Recognition of a DUF4031 protein by a helical minibinder

An arginine on a helix of the target stood out in this site, with polar, hydrophobic and like-charged binder side chains all gathered around it. The target was a DUF4031 domain-containing protein from Nocardioidaceae, and the binder was a 63-residue miniprotein. The structures were computed, and every verdict on binding was drawn from those predictions rather than from measurement.

The target sequence, possibly one domain of the protein: MIYIDDMQRPAQVGPVEGVWSHLLSDLPGEAGTAELLAFAERLGIDARWIQNAGTATEHFDVREPTRQRALALGATPVRYGREVAAITMAKRSALP

The starting binder: MSREEVIDKIAGILYEELENSLKTKEDFKEFFSELKEELKNLFSLLSKKDEQEIYDMFESYFN

Predicted structure:
């Protein structure tokens, strides 16, 4: 399942200023990477921007307009903090 | 700030460090101790039970 959090932090990521949140899969390992990359492709996000690939913290950083498109495409909203951390801990427990 | 907002703020800070620098339980324990000292006012809004639950959740990352 694809999740989109509500961090919504004003920041500059590389040359891009925006309000940023995290896009992540709840699936561990290669299945999660494939799911996340497929969803990112639908959003028009270049796969090269993936963060921490293959780990439990694997994600994309997305600007607010992209976050709204992710929600429209069926990403499940999740609270930044304890909720996104719980997803991450579950993924970590399933990895070596 | 509500109880849930305090919890989420602290959990968010710890989550960001999982992405960056913490590699071991020792790294985590040191960071958590330093964070409590730096953010005394925020941690003072947190019950001992909630603090322990957050600690245990994030420590489990480093098995």
């Amino acid at each position: 399942m694809i999740y989109i959090d509500d961090m919504q932090r004003p920041a500059q990521v590389g040359p891009v200023e925006g309000v940023w949140s995290h896009l992540l899969s709840d699936l561990p390992g290669e299945a999660g990477t494939a799911e996340l990359l497929a969803f990112a492709e639908r959003l028009g996000i270049d796969a090269r921007w993936i963060q921490n690939a293959g780990t439990a913290t694997e994600h994309f950083d997305v600007r607010e307009p992209t976050r709204q498109r992710a929600l429209a495409l069926g990403a499940t909203p999740v609270r930044y903090g304890r909720e996104v951390a719980a997803i991450t801990m579950a993924k970590r427990s399933a990895l070596p | 700030m509500s109880r849930e907002e305090v919890i989420d703020k602290i959990a968010g800070i710890l989550y960001e460090e999982l992405e960056n620098s913490l590699k071991t339980k020792e790294d985590f324990k040191e960071f958590f101790s330093e964070l409590k000292e730096e953010l005394k006012n925020l941690f003072s809004l947190l019950s001992k039970k909630d603090e322990q639950e957050i600690y245990d959740m994030f420590e489990s990352y480093f098995n």

The binder met the target with helices 1 and 4, both of which touched that arginine, Arg82. Each mutant was made from the current lead, the best design so far, and compared with it.

1. E16L with Y61G underperformed the starting design in silico by a wide margin. Binder Glu16 had formed a salt bridge with target Arg9 and a hydrogen bond with Tyr80, while binder Tyr61 had lain against target Thr57, Thr88, Met89 and Arg92. The mutant could not be placed reliably on the target. Losing so well-connected a ring was a plausible cause, although the two replacements were not separated.

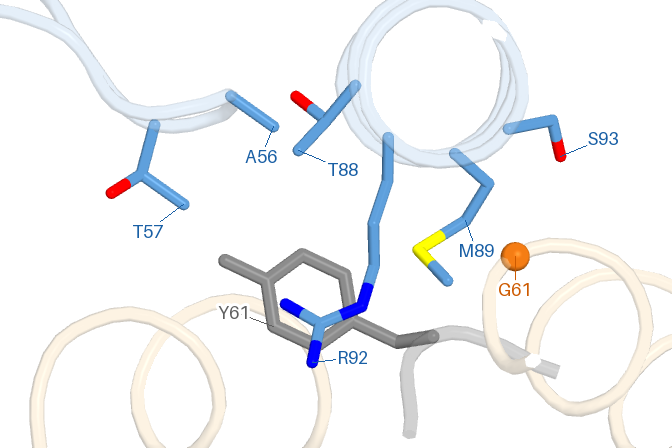
Y61G beside target Thr57, Thr88, Met89 and Arg92, with the old side chain gray, the new one orange and target residues blue. Here and below, any dashes link polar atoms that lie close in one sampled model; the discussion ignores those that don't recur across predictions.

2. M57D, on its own, greatly underperformed the current lead. Met57, on binder helix 4, had rested against target Arg82 and Ala86, and with aspartate no dependable complex was predicted. A nearby arginine might seem to invite an acid, but the position probably needed the reach and nonpolar surface of methionine.

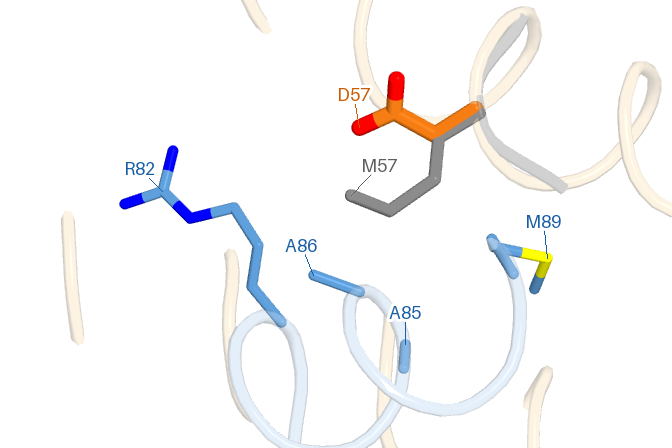
M57D, overlaid on the earlier design's pose, with target Arg82, Ala85, Ala86 and Met89.

3. The mutant carrying F58L and Y61Q fell far behind in silico. Binder Phe58 had covered target Ala85 and Met89, sharing the methionine with binder Tyr61. With both rings gone from helix 4, the binding mode became uncertain. The smaller side chains probably covered the target helix less well, but neither could be blamed alone.

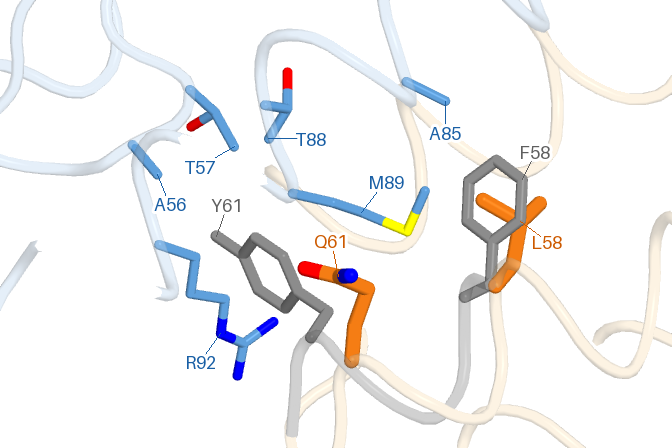
F58L and Y61Q with target Thr57, Ala85, Thr88, Met89 and Arg92.

4. With G12Y, the binder underperformed severely. Gly12, in binder helix 1, had made a backbone hydrogen bond to target Tyr80, and the mutant had no well-defined position on the target. Glycine lets a helix approach its partner unusually closely, so the likely explanation was a lack of room for the ring.

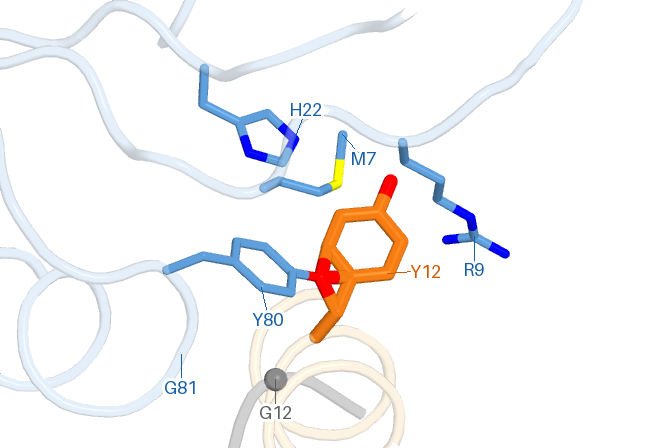
G12Y among target Met7, Arg9, His22, Tyr80 and Gly81.

5. Pairing I7V with A11F brought a large computed loss. Binder Ile7 had leaned on target Arg82, and binder Ala11 had sat against target Gly81 and Arg82. No trustworthy arrangement emerged for the mutant. An alanine facing a glycine suggested a tight fit that phenylalanine would disrupt, though shortening Ile7 may have contributed.

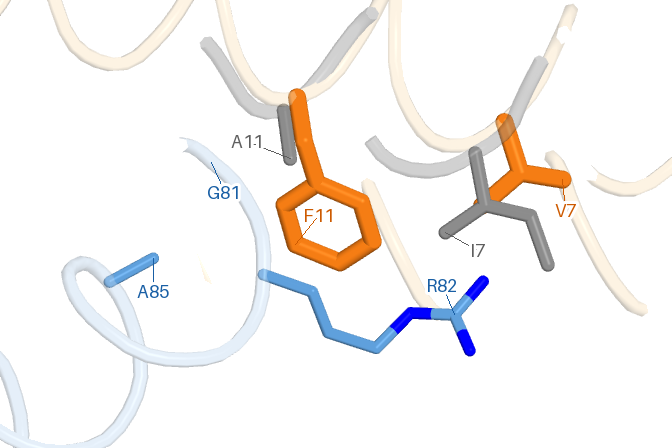
I7V and A11F with target Gly81, Arg82 and Ala85.

6. E4P and A11G together underperformed heavily in silico. Binder Glu4 had only grazed target Arg79 and Arg82, whereas the methyl group of binder Ala11 had fitted against Gly81 and Arg82. The prediction failed to settle on a complex. Proline and glycine both tend to destabilize helices, so a weakened helix 1 and the missing methyl were each possible causes.

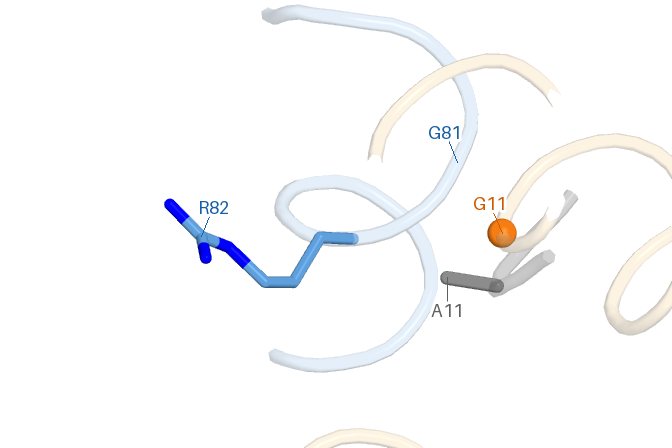
A11G opposite target Gly81 and Arg82.

7. The combination of E19H and M57E ranked far below the current lead. Binder Glu19 had touched target Thr57 and His59, and binder Met57 had touched Arg82 and Ala86. The mutant's own contacts were too uncertain to read. An acid at position 57 recalled mutant 2, but the histidine's share in the loss remained unknown.

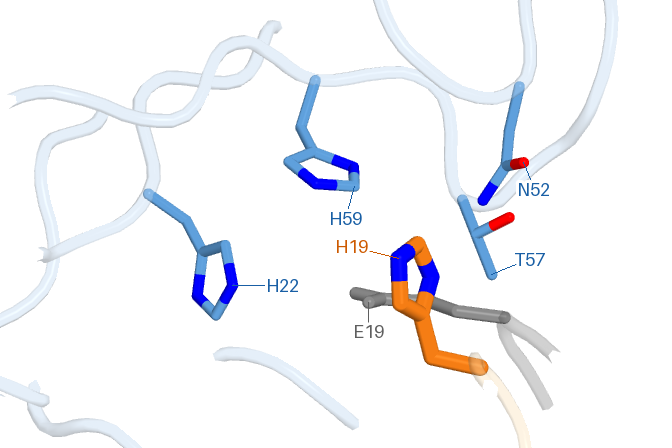
E19H with target His22, Asn52, Thr57 and His59.

8. A11L plus G12H underperformed by a large margin in silico. Binder Ala11 and Gly12 had nestled against the target stretch from Tyr80 to Arg82, and enlarging both left no credible docked structure. As in mutants 4 and 5, added bulk probably held helix 1 away from the target.

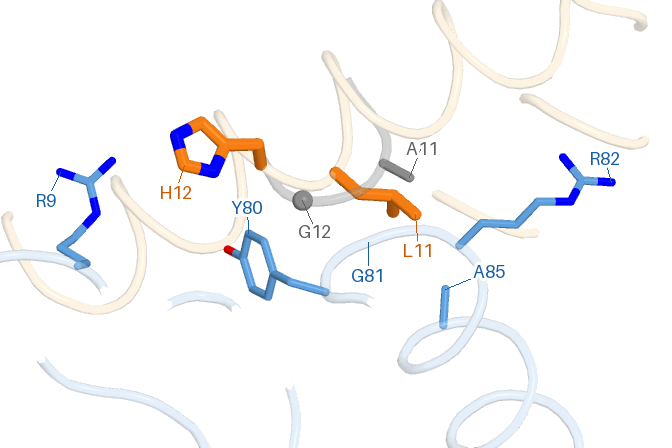
A11L and G12H near target Arg9, Tyr80, Gly81 and Arg82.

9. E16Y greatly outperformed the starting design in silico and became the current lead. Binder Glu16 gave up its salt bridge to target Arg9 and its contacts with Tyr80, and the new tyrosine lay against Arg9. Nearby, binder Glu19 shifted its packing from target His59 to His22. Arginine offers a flat guanidinium group and an aliphatic stem as well as a charge, and a ring apparently used that surface to better effect.

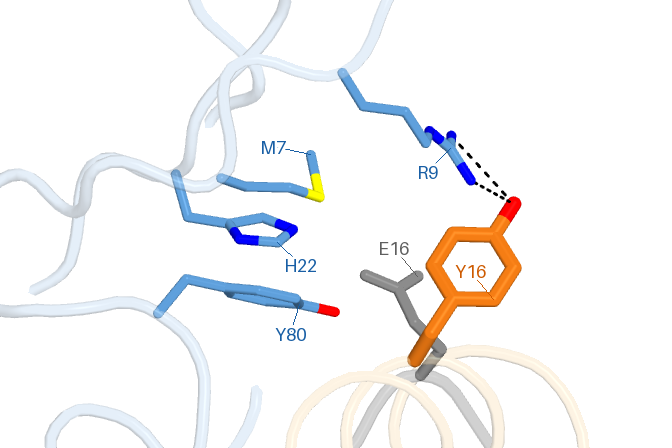
E16Y with target Met7, Arg9, His22 and Tyr80.

10. L18F with Y61H underperformed the new lead badly. Binder Leu18 had made only glancing contact with target Met89, while binder Tyr61 had spanned Thr57, Thr88, Met89 and Arg92. The mutant's placement was unreliable. Histidine may have been too small and polar to stand in for tyrosine, although crowding by Phe18 could not be excluded.

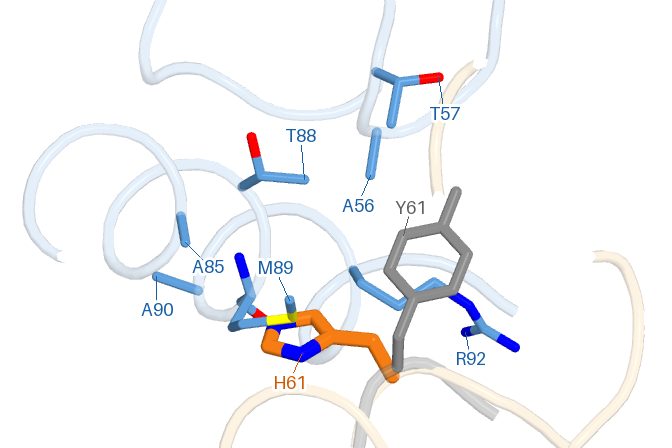
Y61H, superimposed on the earlier design's pose, with target Thr57, Thr88, Met89 and Arg92.

11. When Y16D accompanied M57F, the mutant plainly underperformed in silico. Binder Asp16 restored the salt bridge to target Arg9 and the hydrogen bond to Tyr80. Binder Phe57 lay on target Ala85, Ala86 and Met89 but no longer on Arg82. Elsewhere, binder Asp8 switched its salt bridge from target Arg79 to Arg82, and binder Tyr15 lost a hydrogen bond to Thr88. Removing the ring at position 16 may have been the cost, but the effect of Phe57 was not isolated.

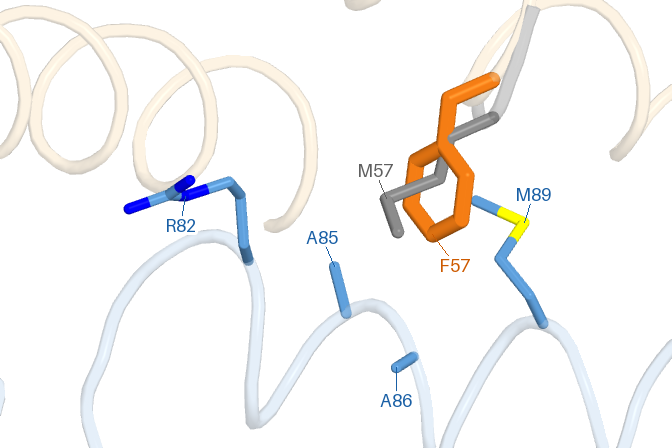
M57F beside target Arg82, Ala85, Ala86 and Met89.

12. E37K and L39S jointly outperformed the current lead, and both were carried forward. Neither binder position, 37 in helix 2 or 39 in a loop, kept in touch with the target before or after. At the interface, binder Asp8 gained a salt bridge to target Arg82, binder Met57 reached Ala85, and binder Arg3 no longer sat near the like charge of Arg82. Binder Asn63 lost a backbone hydrogen bond to target Arg92. The contacts did not explain how these remote replacements acted.

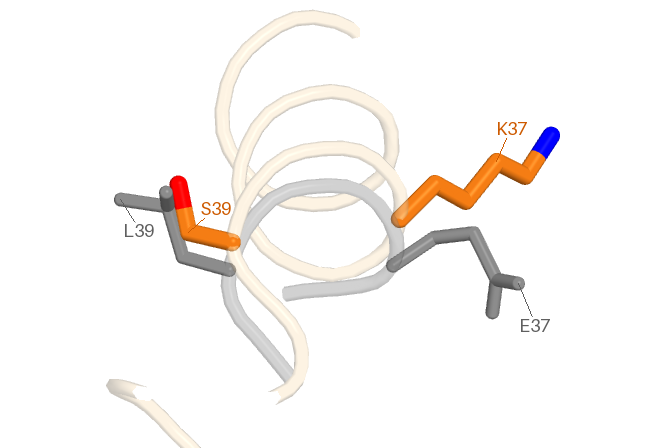
E37K and L39S, with no target residue near enough to be drawn.

13. A11V underperformed sharply in silico. Binder Val11 still met target Gly81 and Arg82, but on helix 4, Met57 lost target Ala86 and Phe58 lost Ala85, although Asn63 regained its bond to Arg92. The branched side chain seemed to act as a wedge, disturbing the packing of a different helix.

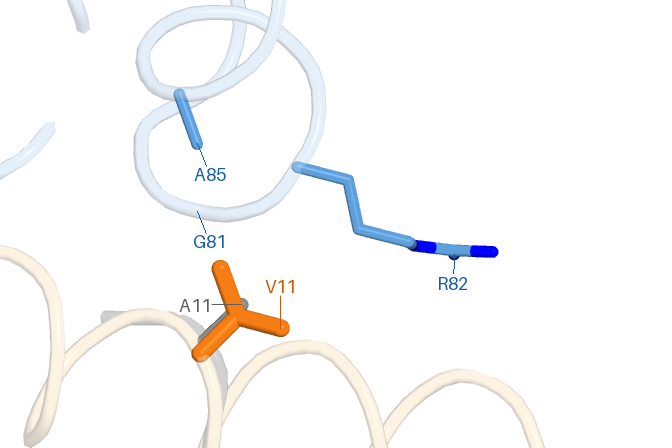
A11V facing target Gly81, Arg82 and Ala85.

14. The reversion Y16E left the mutant far short of the current lead. Binder Glu16 recovered its salt bridge with target Arg9, but binder Glu19 let go of His22. Target Arg82 lost its salt bridge to binder Asp8 and again had binder Arg3 close by. Together with mutant 9, this indicated that an ion pair here was a poor exchange for aromatic packing.

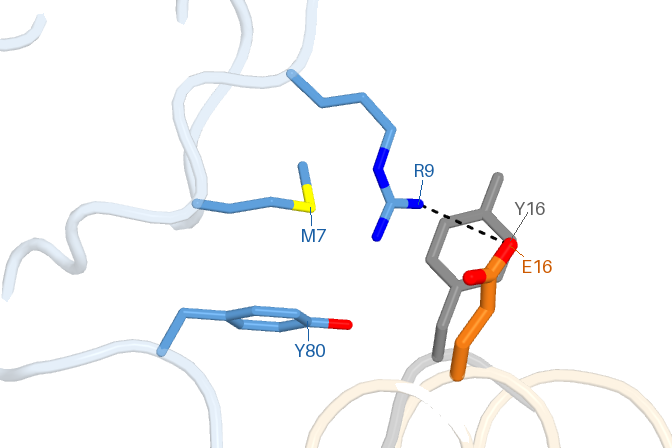
Y16E with target Met7, Arg9 and Tyr80.

15. With E19I, the mutant outperformed the current lead in silico and took its place. Binder Ile19 gave up the glutamate's hydrogen bond to target His22, but kept the packing against His22 and Thr57 and the backbone hydrogen bond to Asn52, and added contact with His59. Binder Tyr16 also reached target Met7, and binder Asn63 bonded again to Arg92. Despite its polar residues, this patch appeared to reward nonpolar coverage.

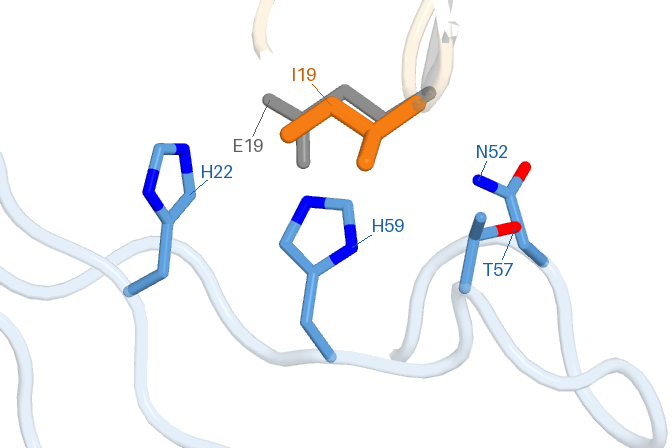
E19I among target His22, Asn52, Thr57 and His59.

16. G12V combined with M57E produced a steep computed decline. In the lead, binder Gly12 had held its backbone bond to target Tyr80, and binder Met57 had stretched across Arg82, Ala85, Ala86 and Met89. The mutant yielded no convincing complex. Bulk at position 12 and an acid at 57 had each done harm alone, so either could have been responsible.

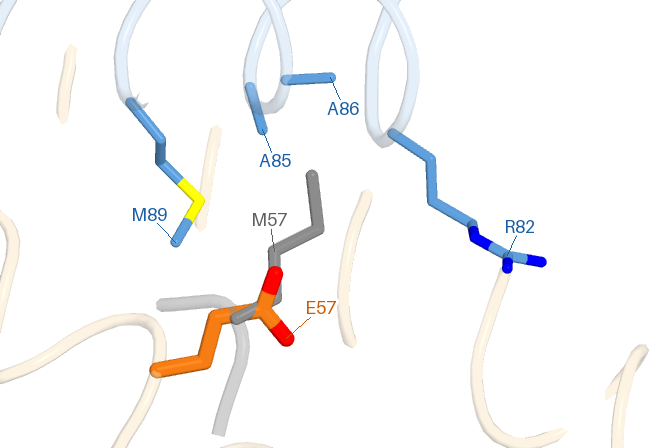
M57E with target Arg82, Ala85, Ala86 and Met89.

17. Y16F performed about level with the current lead in silico, and tyrosine was retained. Binder Phe16 kept the packing against target Met7 and Arg9 and added a backbone hydrogen bond to Tyr80. The ring therefore seemed to supply the benefit, with the hydroxyl contributing little.

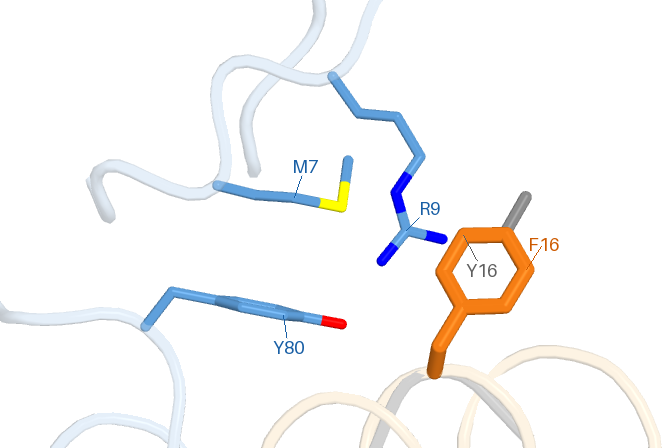
Y16F beside target Met7, Arg9 and Tyr80.

The best design overall was mutant 15, which carried E16Y, E19I, E37K and L39S. It far outperformed the starting binder in silico, and its interface was predicted with confidence.

Its sequence: MSREEVIDKIAGILYYELINSLKTKEDFKEFFSELKKESKNLFSLLSKKDEQEIYDMFESYFN

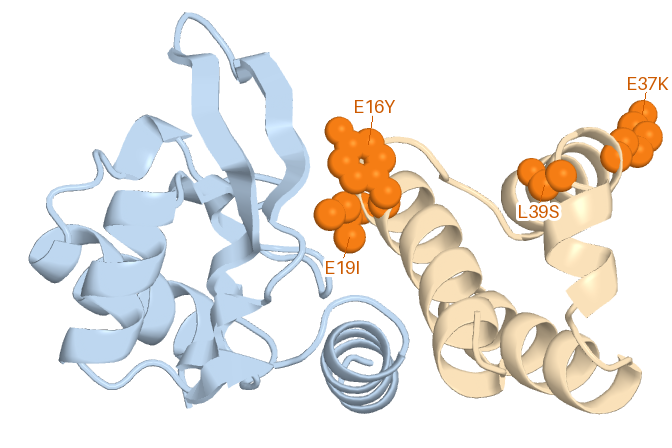
The whole final complex, with the target pale blue, the binder pale orange and the side chains that differ from the start as orange spheres.

On binder helix 1, the predictions favored small residues where the target came closest: Ala11 against target Gly81 and Arg82, and Gly12 against Tyr80. Farther along, they favored an aromatic ring at position 16, tyrosine or phenylalanine, over target Met7 and Arg9, and isoleucine rather than glutamate at 19, against His22, Thr57 and His59. Binder Tyr15, which was never varied, covered target Tyr80, Val84, Ala85 and Thr88. Target Arg82 ended up paired with binder Glu4 and Asp8 and flanked by Ile7.

On helix 4, the favored surface was large and mostly nonpolar, with binder Met57, Phe58 and Tyr61 covering the target helix from Arg82 to Arg92, although the two rings were only tested in double mutants. Away from the interface, binder Lys37 and Ser39 helped as a pair. For predicted binding, the changes to avoid were added bulk at 11 or 12, an acid at 16 or 57, and probably smaller side chains at 58 and 61 or helix breakers in helix 1.